# Shaping a minibinder for a DUF1640 protein

The target is a DUF1640 domain-containing protein from Streptosporangium, or possibly one domain of it. Its binding site is mostly helical, a stretch of hydrophobic side chains bordered by charged ones. A 72-residue minibinder meets it with two helices.

Target sequence: MPDVATKSTGQRVTDLESWAFRTGSDLADIKETLGELPATVREEVMVYTSPMFEEIMNRMATKEDLSALTARVDGLETRVGSLEVKVDRLETKVDDLAARMTSMEGRMGSMENRMGSMEGKIDLILAKLG

Starting binder: GSSSSPDEMEILDPDGRPVVLPLGQASRAFPEAFSRAVADGDDDKAAEVLQNFADSLKRFARAARRARRRSR

This is the structural model for those sequences.
């Protein structure tokens, strides 16, 4: 059941990559442009905006960590999928063995019946001789 | 006399609207808008505020280059 607020792991990684790309591109533009400004203007802008840049850098580090974790989760999902395939193959083999055992039990039962019938015929012969 | 400051230029506010302000004064508005967007958990708005800041700096730098060329 899809939760409207819940995104898939793949979508969450895509969203993180988009945010990191946009933010990184804008930071590069800001750095370059600040270098073009007179030093007094650059210093004034930096006084007011340093807390914003610090917060951005902290968020970018967090986004990188989440991206790495998401990649690990994706790897685990692939390994689980591979295990599910192996379990399915094992289940098929167990079913085949069960079918072969049932067939063997049926053949043994038929043999037992044939042996019993033969014993009955022998008993009848012995009774006539006696 | 003129009331405009030589560092007043048409730049963008954090919402992307044109304003005529000194860059230093406008620069105080961007951290406030960024902090609000982060506090609200609105990552798209936070990215938008940053983009508008980058664009404002570019407008300022362009205008400053033109003023220096004319003053030569």
């Amino acid at each position: 059941m899809p939760d409207v607020a819940t995104k898939s792991t793949g979508q969450r990684v895509t969203d993180l990559e988009s945010w990191a790309f946009r933010t990184g591109s804008d930071l590069a533009d800001i750095k370059e442009t600040l270098g073009e400004l007179p030093a007094t203007v650059r210093e004034e802008v930096m006084v007011y905006t340093s807390p914003m840049f610090e917060e951005i850098m902290n968020r970018m580090a967090t986004k990188e960590d989440l991206s790495a974790l998401t990649a690990r989760v994706d790897g685990l999902e692939t390994r689980v999928g591979s295990l599910e395939v192996k379990v399915d193959r094992l289940e098929t083999k167990v079913d085949d063995l069960a079918a072969r055992m049932t067939s063997m039990e049926g053949r043994m039962g038929s043999m037992e019946n044939r042996m019993g019938s033969m014993e009955g015929k022998i008993d009848l012969i012995l009774a006539k001789l006696g | 006399g003129s009331s405009s400051s030589p560092d007043e230029m048409e730049i963008l506010d954090p919402d992307g609207r044109p304003v005529v302000l000194p860059l230093g004064q406008a620069s105080r508005a961007f951290p406030e808008a960024f902090s609000r967007a982060v506090a609200d958990g609105d990552d798209d708005k936070a990215a938008e505020v940053l983009q508008n800041f980058a664009d404002s700096l570019k407008r300022f730098a362009r205008a400053a280059r033109r003023a220096r060329r004319r003053s030569r």

Every structure and outcome here is a computed prediction, untested by experiment. Each round makes swaps in the running best, which at first is the starting binder.

## Round 1: Positions 34, 53 and 61

The binder's swaps are phenylalanine 34 to methionine, phenylalanine 53 to proline and alanine 61 to serine. In the first helix, Phe34 rests on target Met52, Glu55 and Ile56. In the second, Phe53 nestles among target Ile30, Val45, Thr49, Met52 and Phe53, while Ala61 sits at the fringe. Is this variant predicted to be the better binder?

No, it is predicted to be far worse, with no reliable binding pose. Proline removes an aromatic ring and tends to break helices, making it the likeliest culprit of the three.

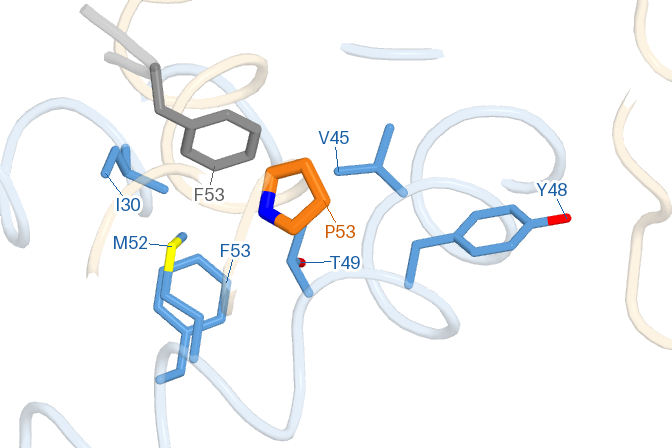
Phenylalanine 53 to proline, overlaid on the earlier pose, with the old side chain gray, the new one orange and target residues including Ile30, Val45 and Met52 blue. Throughout, dashed lines are the polar contacts of just the one model drawn; a bond that most other predictions lack is treated as absent in the text.

## Round 2: Positions 57 and 58

On the second helix, Leu57 touches target Ile30, Thr33 and Leu34, and Lys58 forms a salt bridge with target Asp29. How does leucine 57 to valine, with lysine 58 to leucine, look for binding?

Poor: predicted binding deteriorates sharply, and the binder's placement becomes uncertain. Valine has a shorter reach and leucine has no charge, so either swap could be responsible.

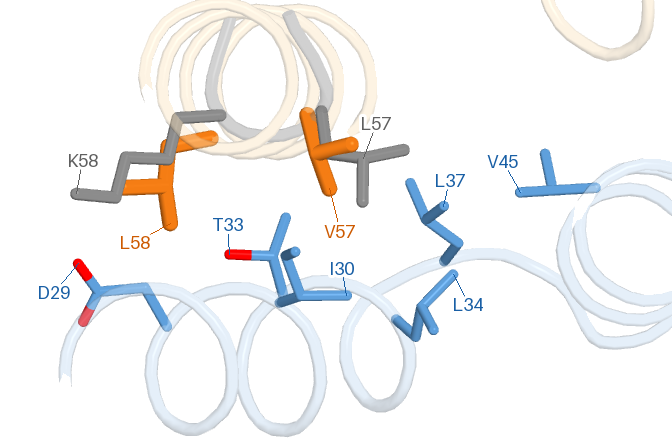
Leucine 57 to valine and lysine 58 to leucine, overlaid on the earlier pose near target Asp29, Ile30 and Leu34.

## Round 3: Position 53

Phenylalanine 53 to glutamate replaces the ring lying against target Ile30, Val45 and Met52. Which is expected to bind more tightly, the variant or the running best?

The running best, by far. The variant has no dependable pose, probably because burying a charge among hydrophobic side chains is costly.

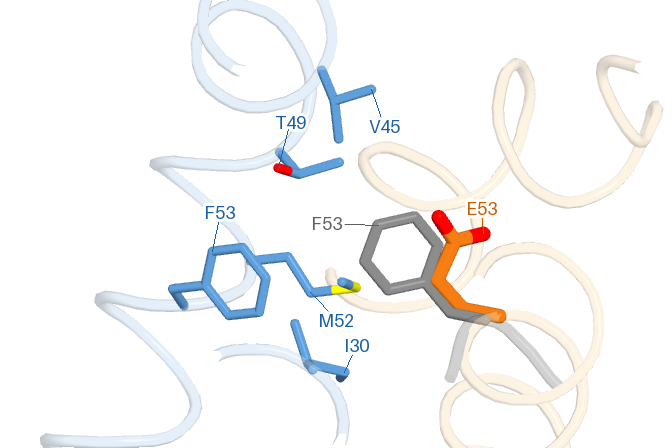
Phenylalanine 53 to glutamate, overlaid on the earlier pose among target Ile30, Val45 and Met52.

## Round 4: Position 57

Leucine 57 to tryptophan enlarges the side chain facing target Ile30, Thr33 and Leu34. Is this predicted to be the better binder?

No, the prediction is much worse, and no convincing complex emerges. The space that holds leucine may be too tight for a rigid double ring.

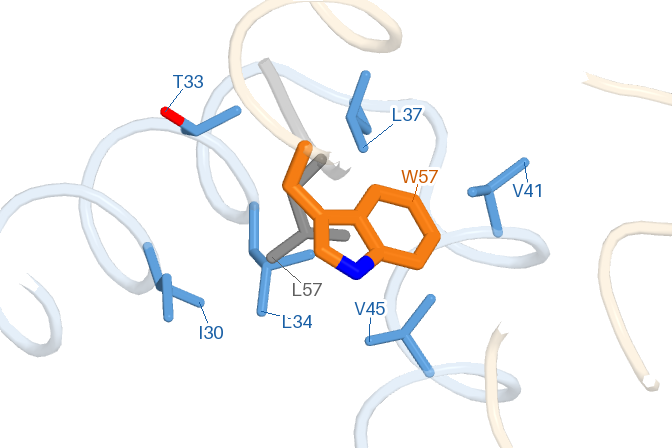
Leucine 57 to tryptophan beside target Ile30, Thr33 and Leu34.

## Round 5: Position 50

Leu50, on the second helix, reaches target Thr23, Asp26, Leu27, Ile30, Met52 and Ile56. How does leucine 50 to alanine look for binding?

Poor: modelled binding falls steeply, leaving no clear pose. Alanine's methyl group likely leaves a hollow in the heart of the interface.

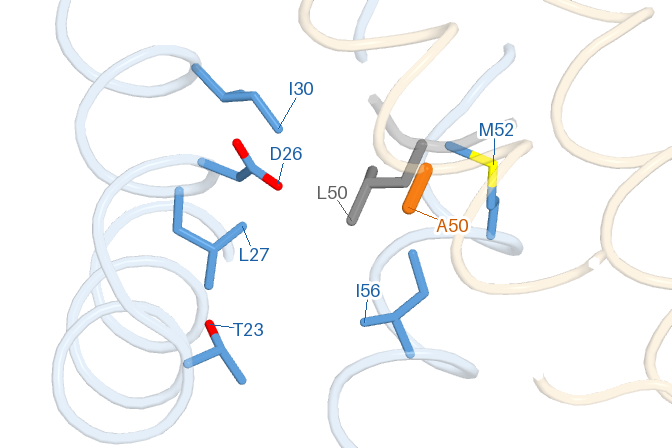
Leucine 50 to alanine among target Leu27, Ile30, Met52 and Ile56.

## Round 6: Positions 43 and 54

Next come aspartate 43 to valine and alanine 54 to methionine, both on the second helix. Asp43 leans on target Trp19 and pairs with target Arg59 and Lys63, while Ala54 meets target Ile30. Does the variant or the running best bind more tightly?

The running best, by a wide predicted margin. The variant cannot be placed reliably, which could reflect lost salt bridges, crowding by methionine or both.

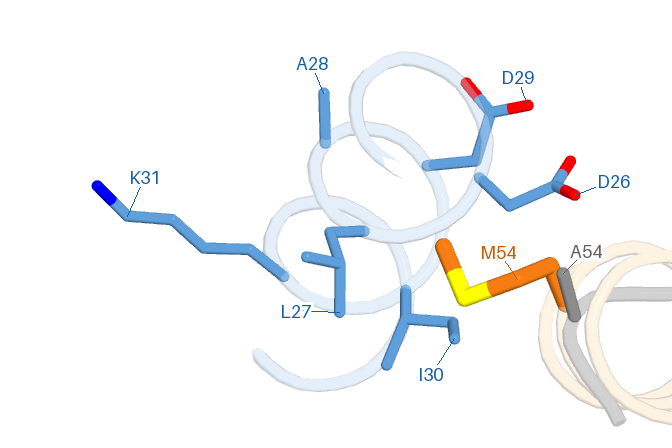
Alanine 54 to methionine, overlaid on the earlier pose near target Asp26, Leu27 and Ile30.

## Round 7: Position 58

Lysine 58 to methionine changes the partner of target Asp29. Is this variant predicted to bind better?

No, it is predicted to be far worse, without a trustworthy pose. Methionine is long and flexible like lysine but neutral, which suggests that the salt bridge matters.

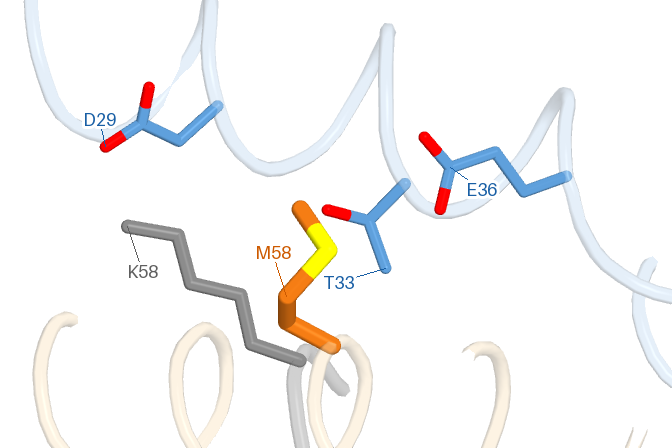
Lysine 58 to methionine, overlaid on the earlier pose near target Asp29, Thr33 and Glu36.

## Round 8: Positions 24 and 31

On the first helix, Gly24 grazes target Glu44 and Tyr48, and Pro31 sits against target Thr49 and Met52. How does glycine 24 to serine, with proline 31 to arginine, look for binding?

Promising: predicted binding improves, and both swaps enter the running best. Binder Ser24 and Ser27 now rest on target Tyr48, and binder Leu23 reaches target Glu44. Arg31 only brushes the target, and binder Val38 loses target Arg59. Replacing glycine and proline may steady the helix, though neither swap can be credited alone.

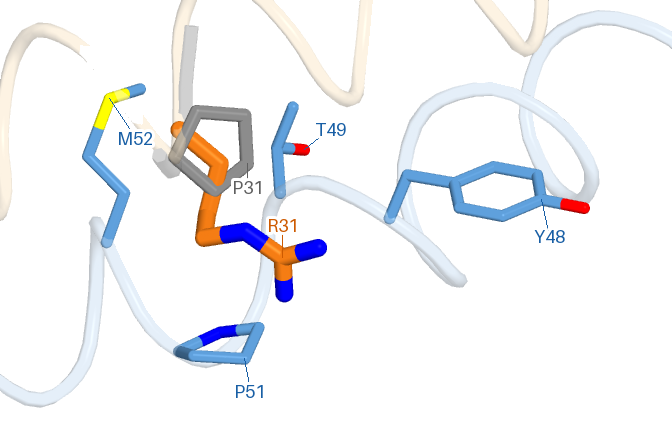
Proline 31 to arginine near target Tyr48, Thr49, Pro51 and Met52.

## Round 9: Position 28

Arginine 28 to glutamine alters a first-helix residue lying against target Tyr48. Compared with the running best, which binds more tightly?

Neither; their predicted binding is about equal, and Arg28 stays. Glutamine keeps the Tyr48 contact, so the charge seems dispensable.

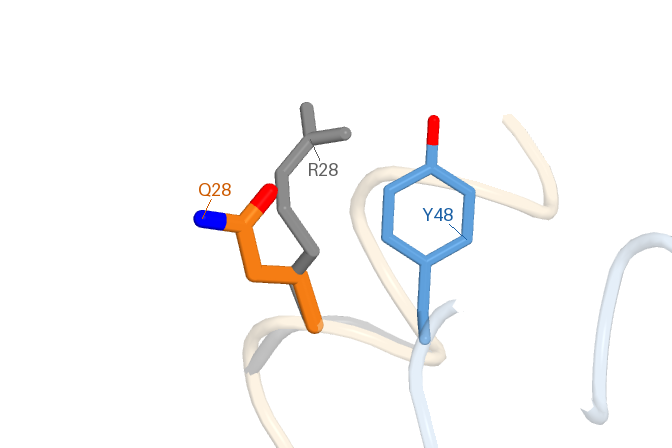
Arginine 28 to glutamine beside target Tyr48.

## Round 10: Position 31

Arg31 skims target Tyr48, Pro51 and Met52. Is arginine 31 to leucine predicted to give the better binder?

No, it is predicted to be worse. Leucine actually sits more firmly on target Pro51 and Met52, so the contacts don't explain the loss. This edge position may prefer a polar side chain.

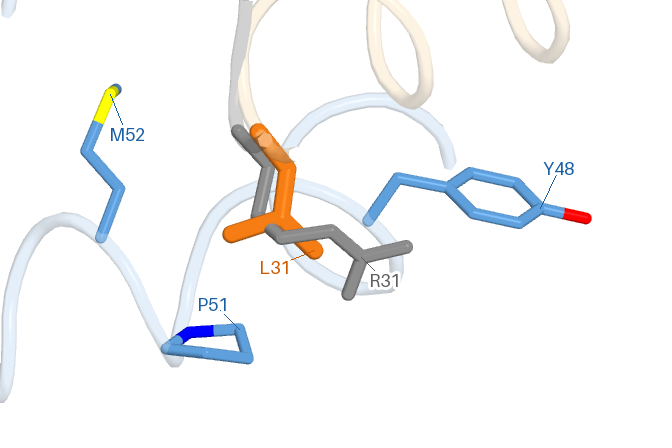
Arginine 31 to leucine near target Tyr48, Pro51 and Met52.

## Round 11: Positions 31 and 53

Binder Arg31 lies at the rim, and binder Phe53 sits centrally against target Ile30, Val45, Thr49 and Met52. How does arginine 31 to glutamine, with phenylalanine 53 to proline, look for binding?

Poor: computed binding drops heavily, and the pose is unresolved. Proline is again the main suspect, although it has not been tried alone.

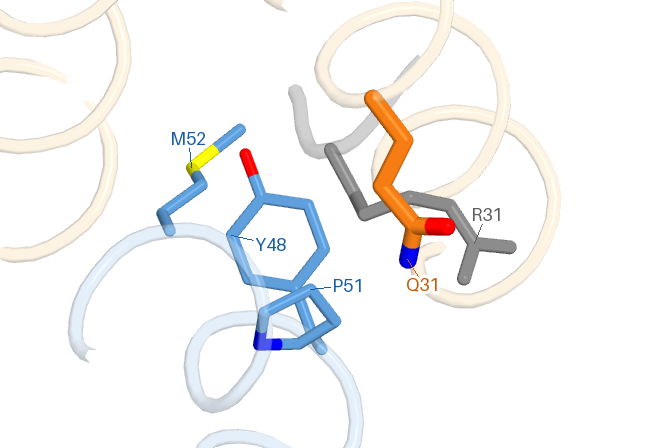
Arginine 31 to glutamine near target Tyr48, Pro51 and Met52.

## Round 12: Positions 34 and 60

This round pairs phenylalanine 34 to tyrosine with phenylalanine 60 to alanine. Phe34 covers target Met52, Glu55 and Ile56, and Phe60, on the second helix, covers target Leu37 and Val41. Which binds more tightly, the variant or the running best?

Neither; they look equivalent in the prediction, and the swaps are not kept. Tyr34 retains the ring's contacts and adds a hydrogen bond to target Arg59, while Ala60 hardly reaches target Leu37. A gain may offset a loss, or both may matter little.

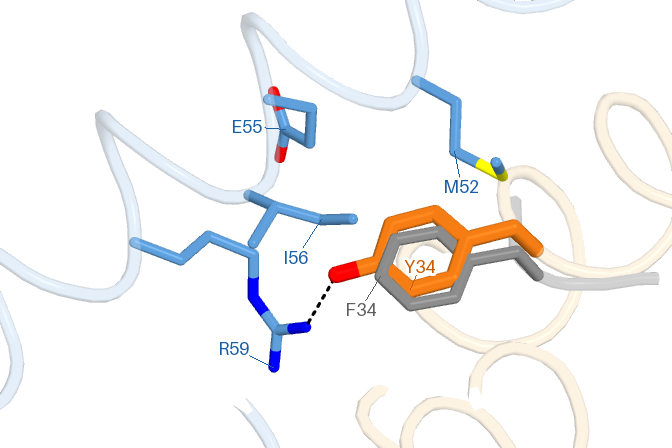
Phenylalanine 34 to tyrosine beside target Met52, Glu55, Ile56 and Arg59.

## Round 13: Position 53

Phenylalanine 53 to tryptophan enlarges the ring facing target Ile30, Val45, Thr49 and Met52. Is this predicted to be the better binder?

No, it is predicted to be far worse, with no well-defined pose. Being aromatic is apparently not enough: this pocket seems to select for size and shape too.

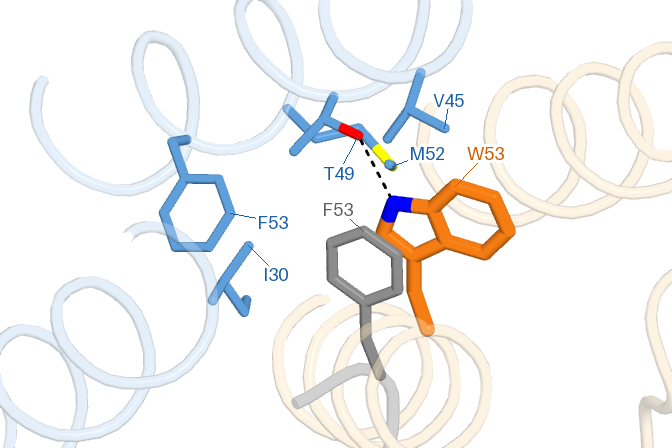
Phenylalanine 53 to tryptophan among target Ile30, Val45, Thr49 and Met52.

## Round 14: Position 61

Ala61 makes only glancing contact with target Thr33 and Leu37. How does alanine 61 to glycine look for binding?

Poor: binding is expected to weaken. Glycine still grazes Leu37, so little contact is lost, but its flexibility may loosen the second helix.

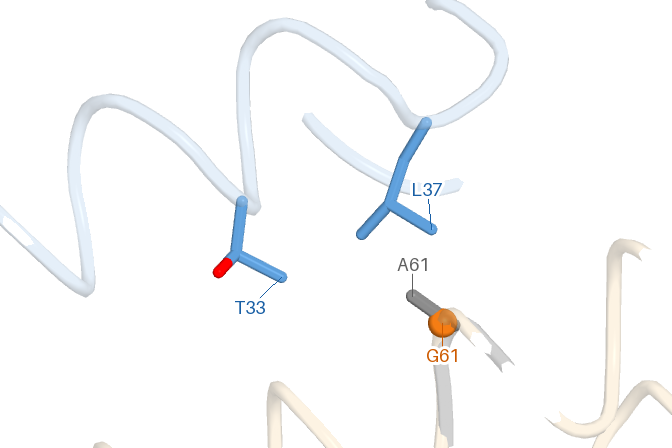
Alanine 61 to glycine near target Thr33 and Leu37.

## Round 15: Positions 28 and 57

Arginine 28 to lysine comes with leucine 57 to phenylalanine. Arg28 touches target Tyr48, and Leu57 touches target Ile30, Thr33 and Leu34. Between this variant and the running best, which binds more tightly?

The running best is predicted to. Lys28 holds on to Tyr48, and Phe57 adds target Leu37 and Val45. However, binder Phe53 loses target Val45, and binder Leu50 trades target Leu27 for Met52. The new ring may displace its neighbours, though the lysine could also contribute.

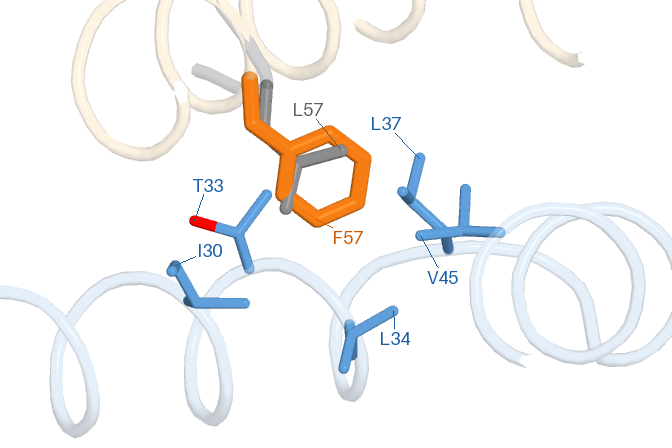
Leucine 57 to phenylalanine among target Ile30, Leu34, Leu37 and Val45.

## Round 16: Position 50

Leu50 currently contacts target Thr23, Asp26, Leu27, Ile30 and Ile56. Is leucine 50 to phenylalanine predicted to give the better binder?

Yes, it is predicted to be better, and it becomes the running best. The ring gives up target Thr23 but gains target Met52 and Phe53. Nearby, binder Ala47 meets target Trp19, and binder Asp43 regains its salt bridge to target Lys63. Taken with the alanine result, this suggests a roomy hydrophobic pocket that rewards filling.

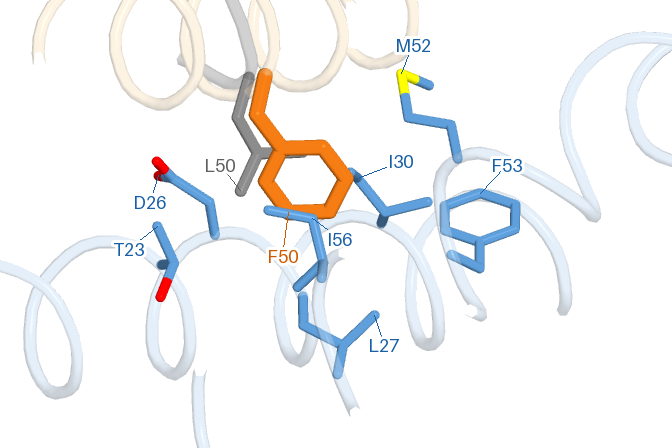
Leucine 50 to phenylalanine among target Leu27, Ile30, Met52, Phe53 and Ile56.

## Round 17: Positions 30, 46 and 64

The swaps are phenylalanine 30 to leucine, alanine 46 to isoleucine and alanine 64 to tyrosine. Phe30, on the first helix, just brushes target Met52, and neither second-helix alanine has a steady target contact. How does this trio look for binding?

Promising: modelled binding improves, and all three are carried forward. Ile46 reaches target Trp19 and Arg59, Tyr64 lies on target Leu37, Pro38 and Val41, and Leu30 stays marginal. Binder Ser24 shifts from target Tyr48 to a hydrogen bond with Glu44. Extending the interface at both ends probably helps, but the individual effects cannot be separated.

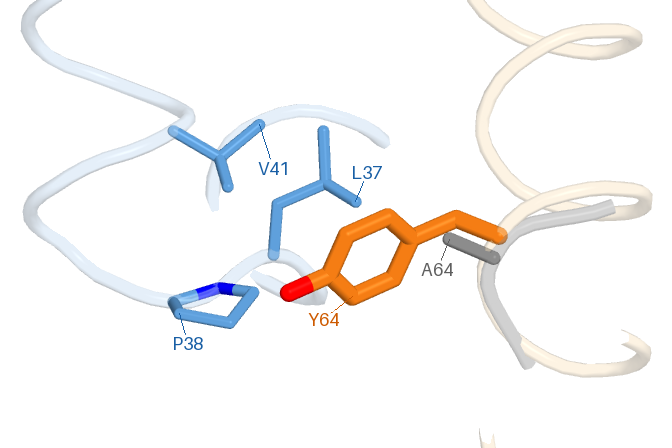
Alanine 64 to tyrosine beside target Leu37, Pro38 and Val41.

## Round 18: Positions 28, 50 and 60

Here the swaps are arginine 28 to asparagine, phenylalanine 50 to arginine and phenylalanine 60 to tryptophan. Arg28 touches target Tyr48, Phe50 fills the pocket around target Leu27, Ile30 and Ile56, and Phe60 covers target Leu37 and Val41. Which binds more tightly, the variant or the running best?

The running best, by a large predicted margin. The variant finds no credible pose. Arginine's charge in a hydrophobic pocket is the likeliest cause, though the other swaps may share the blame.

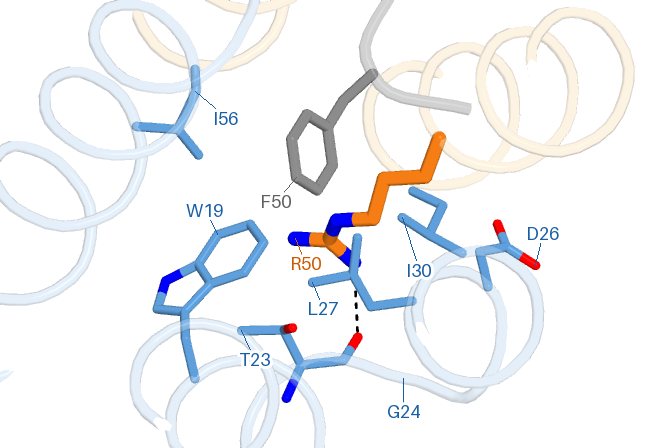
Phenylalanine 50 to arginine near target Asp26, Leu27, Ile30 and Ile56.

## What this target wants

The best design overall comes from round 17 and is predicted to bind far better than the start. It carries Ser24, Leu30, Arg31, Ile46, Phe50 and Tyr64.

Final binder: GSSSSPDEMEILDPDGRPVVLPLSQASRALREAFSRAVADGDDDKIAEVFQNFADSLKRFARAYRRARRRSR

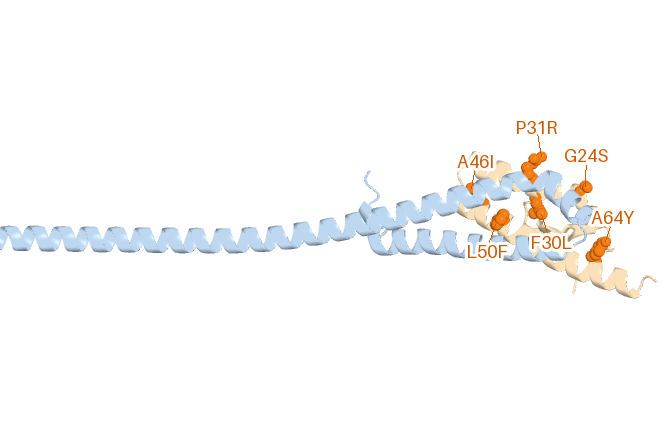
The final complex, with the target pale blue, the binder pale orange and side chains that differ from the start as orange spheres.

The predictions favor a hydrophobic stripe along the binder's second helix, with each side chain sized to its pocket: phenylalanine at 50 and 53, and leucine at 57. Flanking salt bridges appear to help, most clearly from Lys58 to target Asp29, and less certainly from Asp43 to target Arg59 and Lys63.

Around that core, the favored design extends its packing with Ile46 on target Trp19 and Tyr64 on the target's Leu37–Pro38 loop, although these arrived in the same round. Its first helix covers target Glu44, Tyr48 and Met52, with serine at 24, arginine preferred over leucine at 31, and an aromatic ring at 34. Position 28 also tolerates glutamine.

The predictions argue against shrinking position 50, placing tryptophan at 53 or 57, neutralizing 58, burying charge in the core, or putting proline or glycine into the contact helices. Extra contacts alone do not guarantee better predicted binding, so each swap is best judged together with what happens to its neighbours.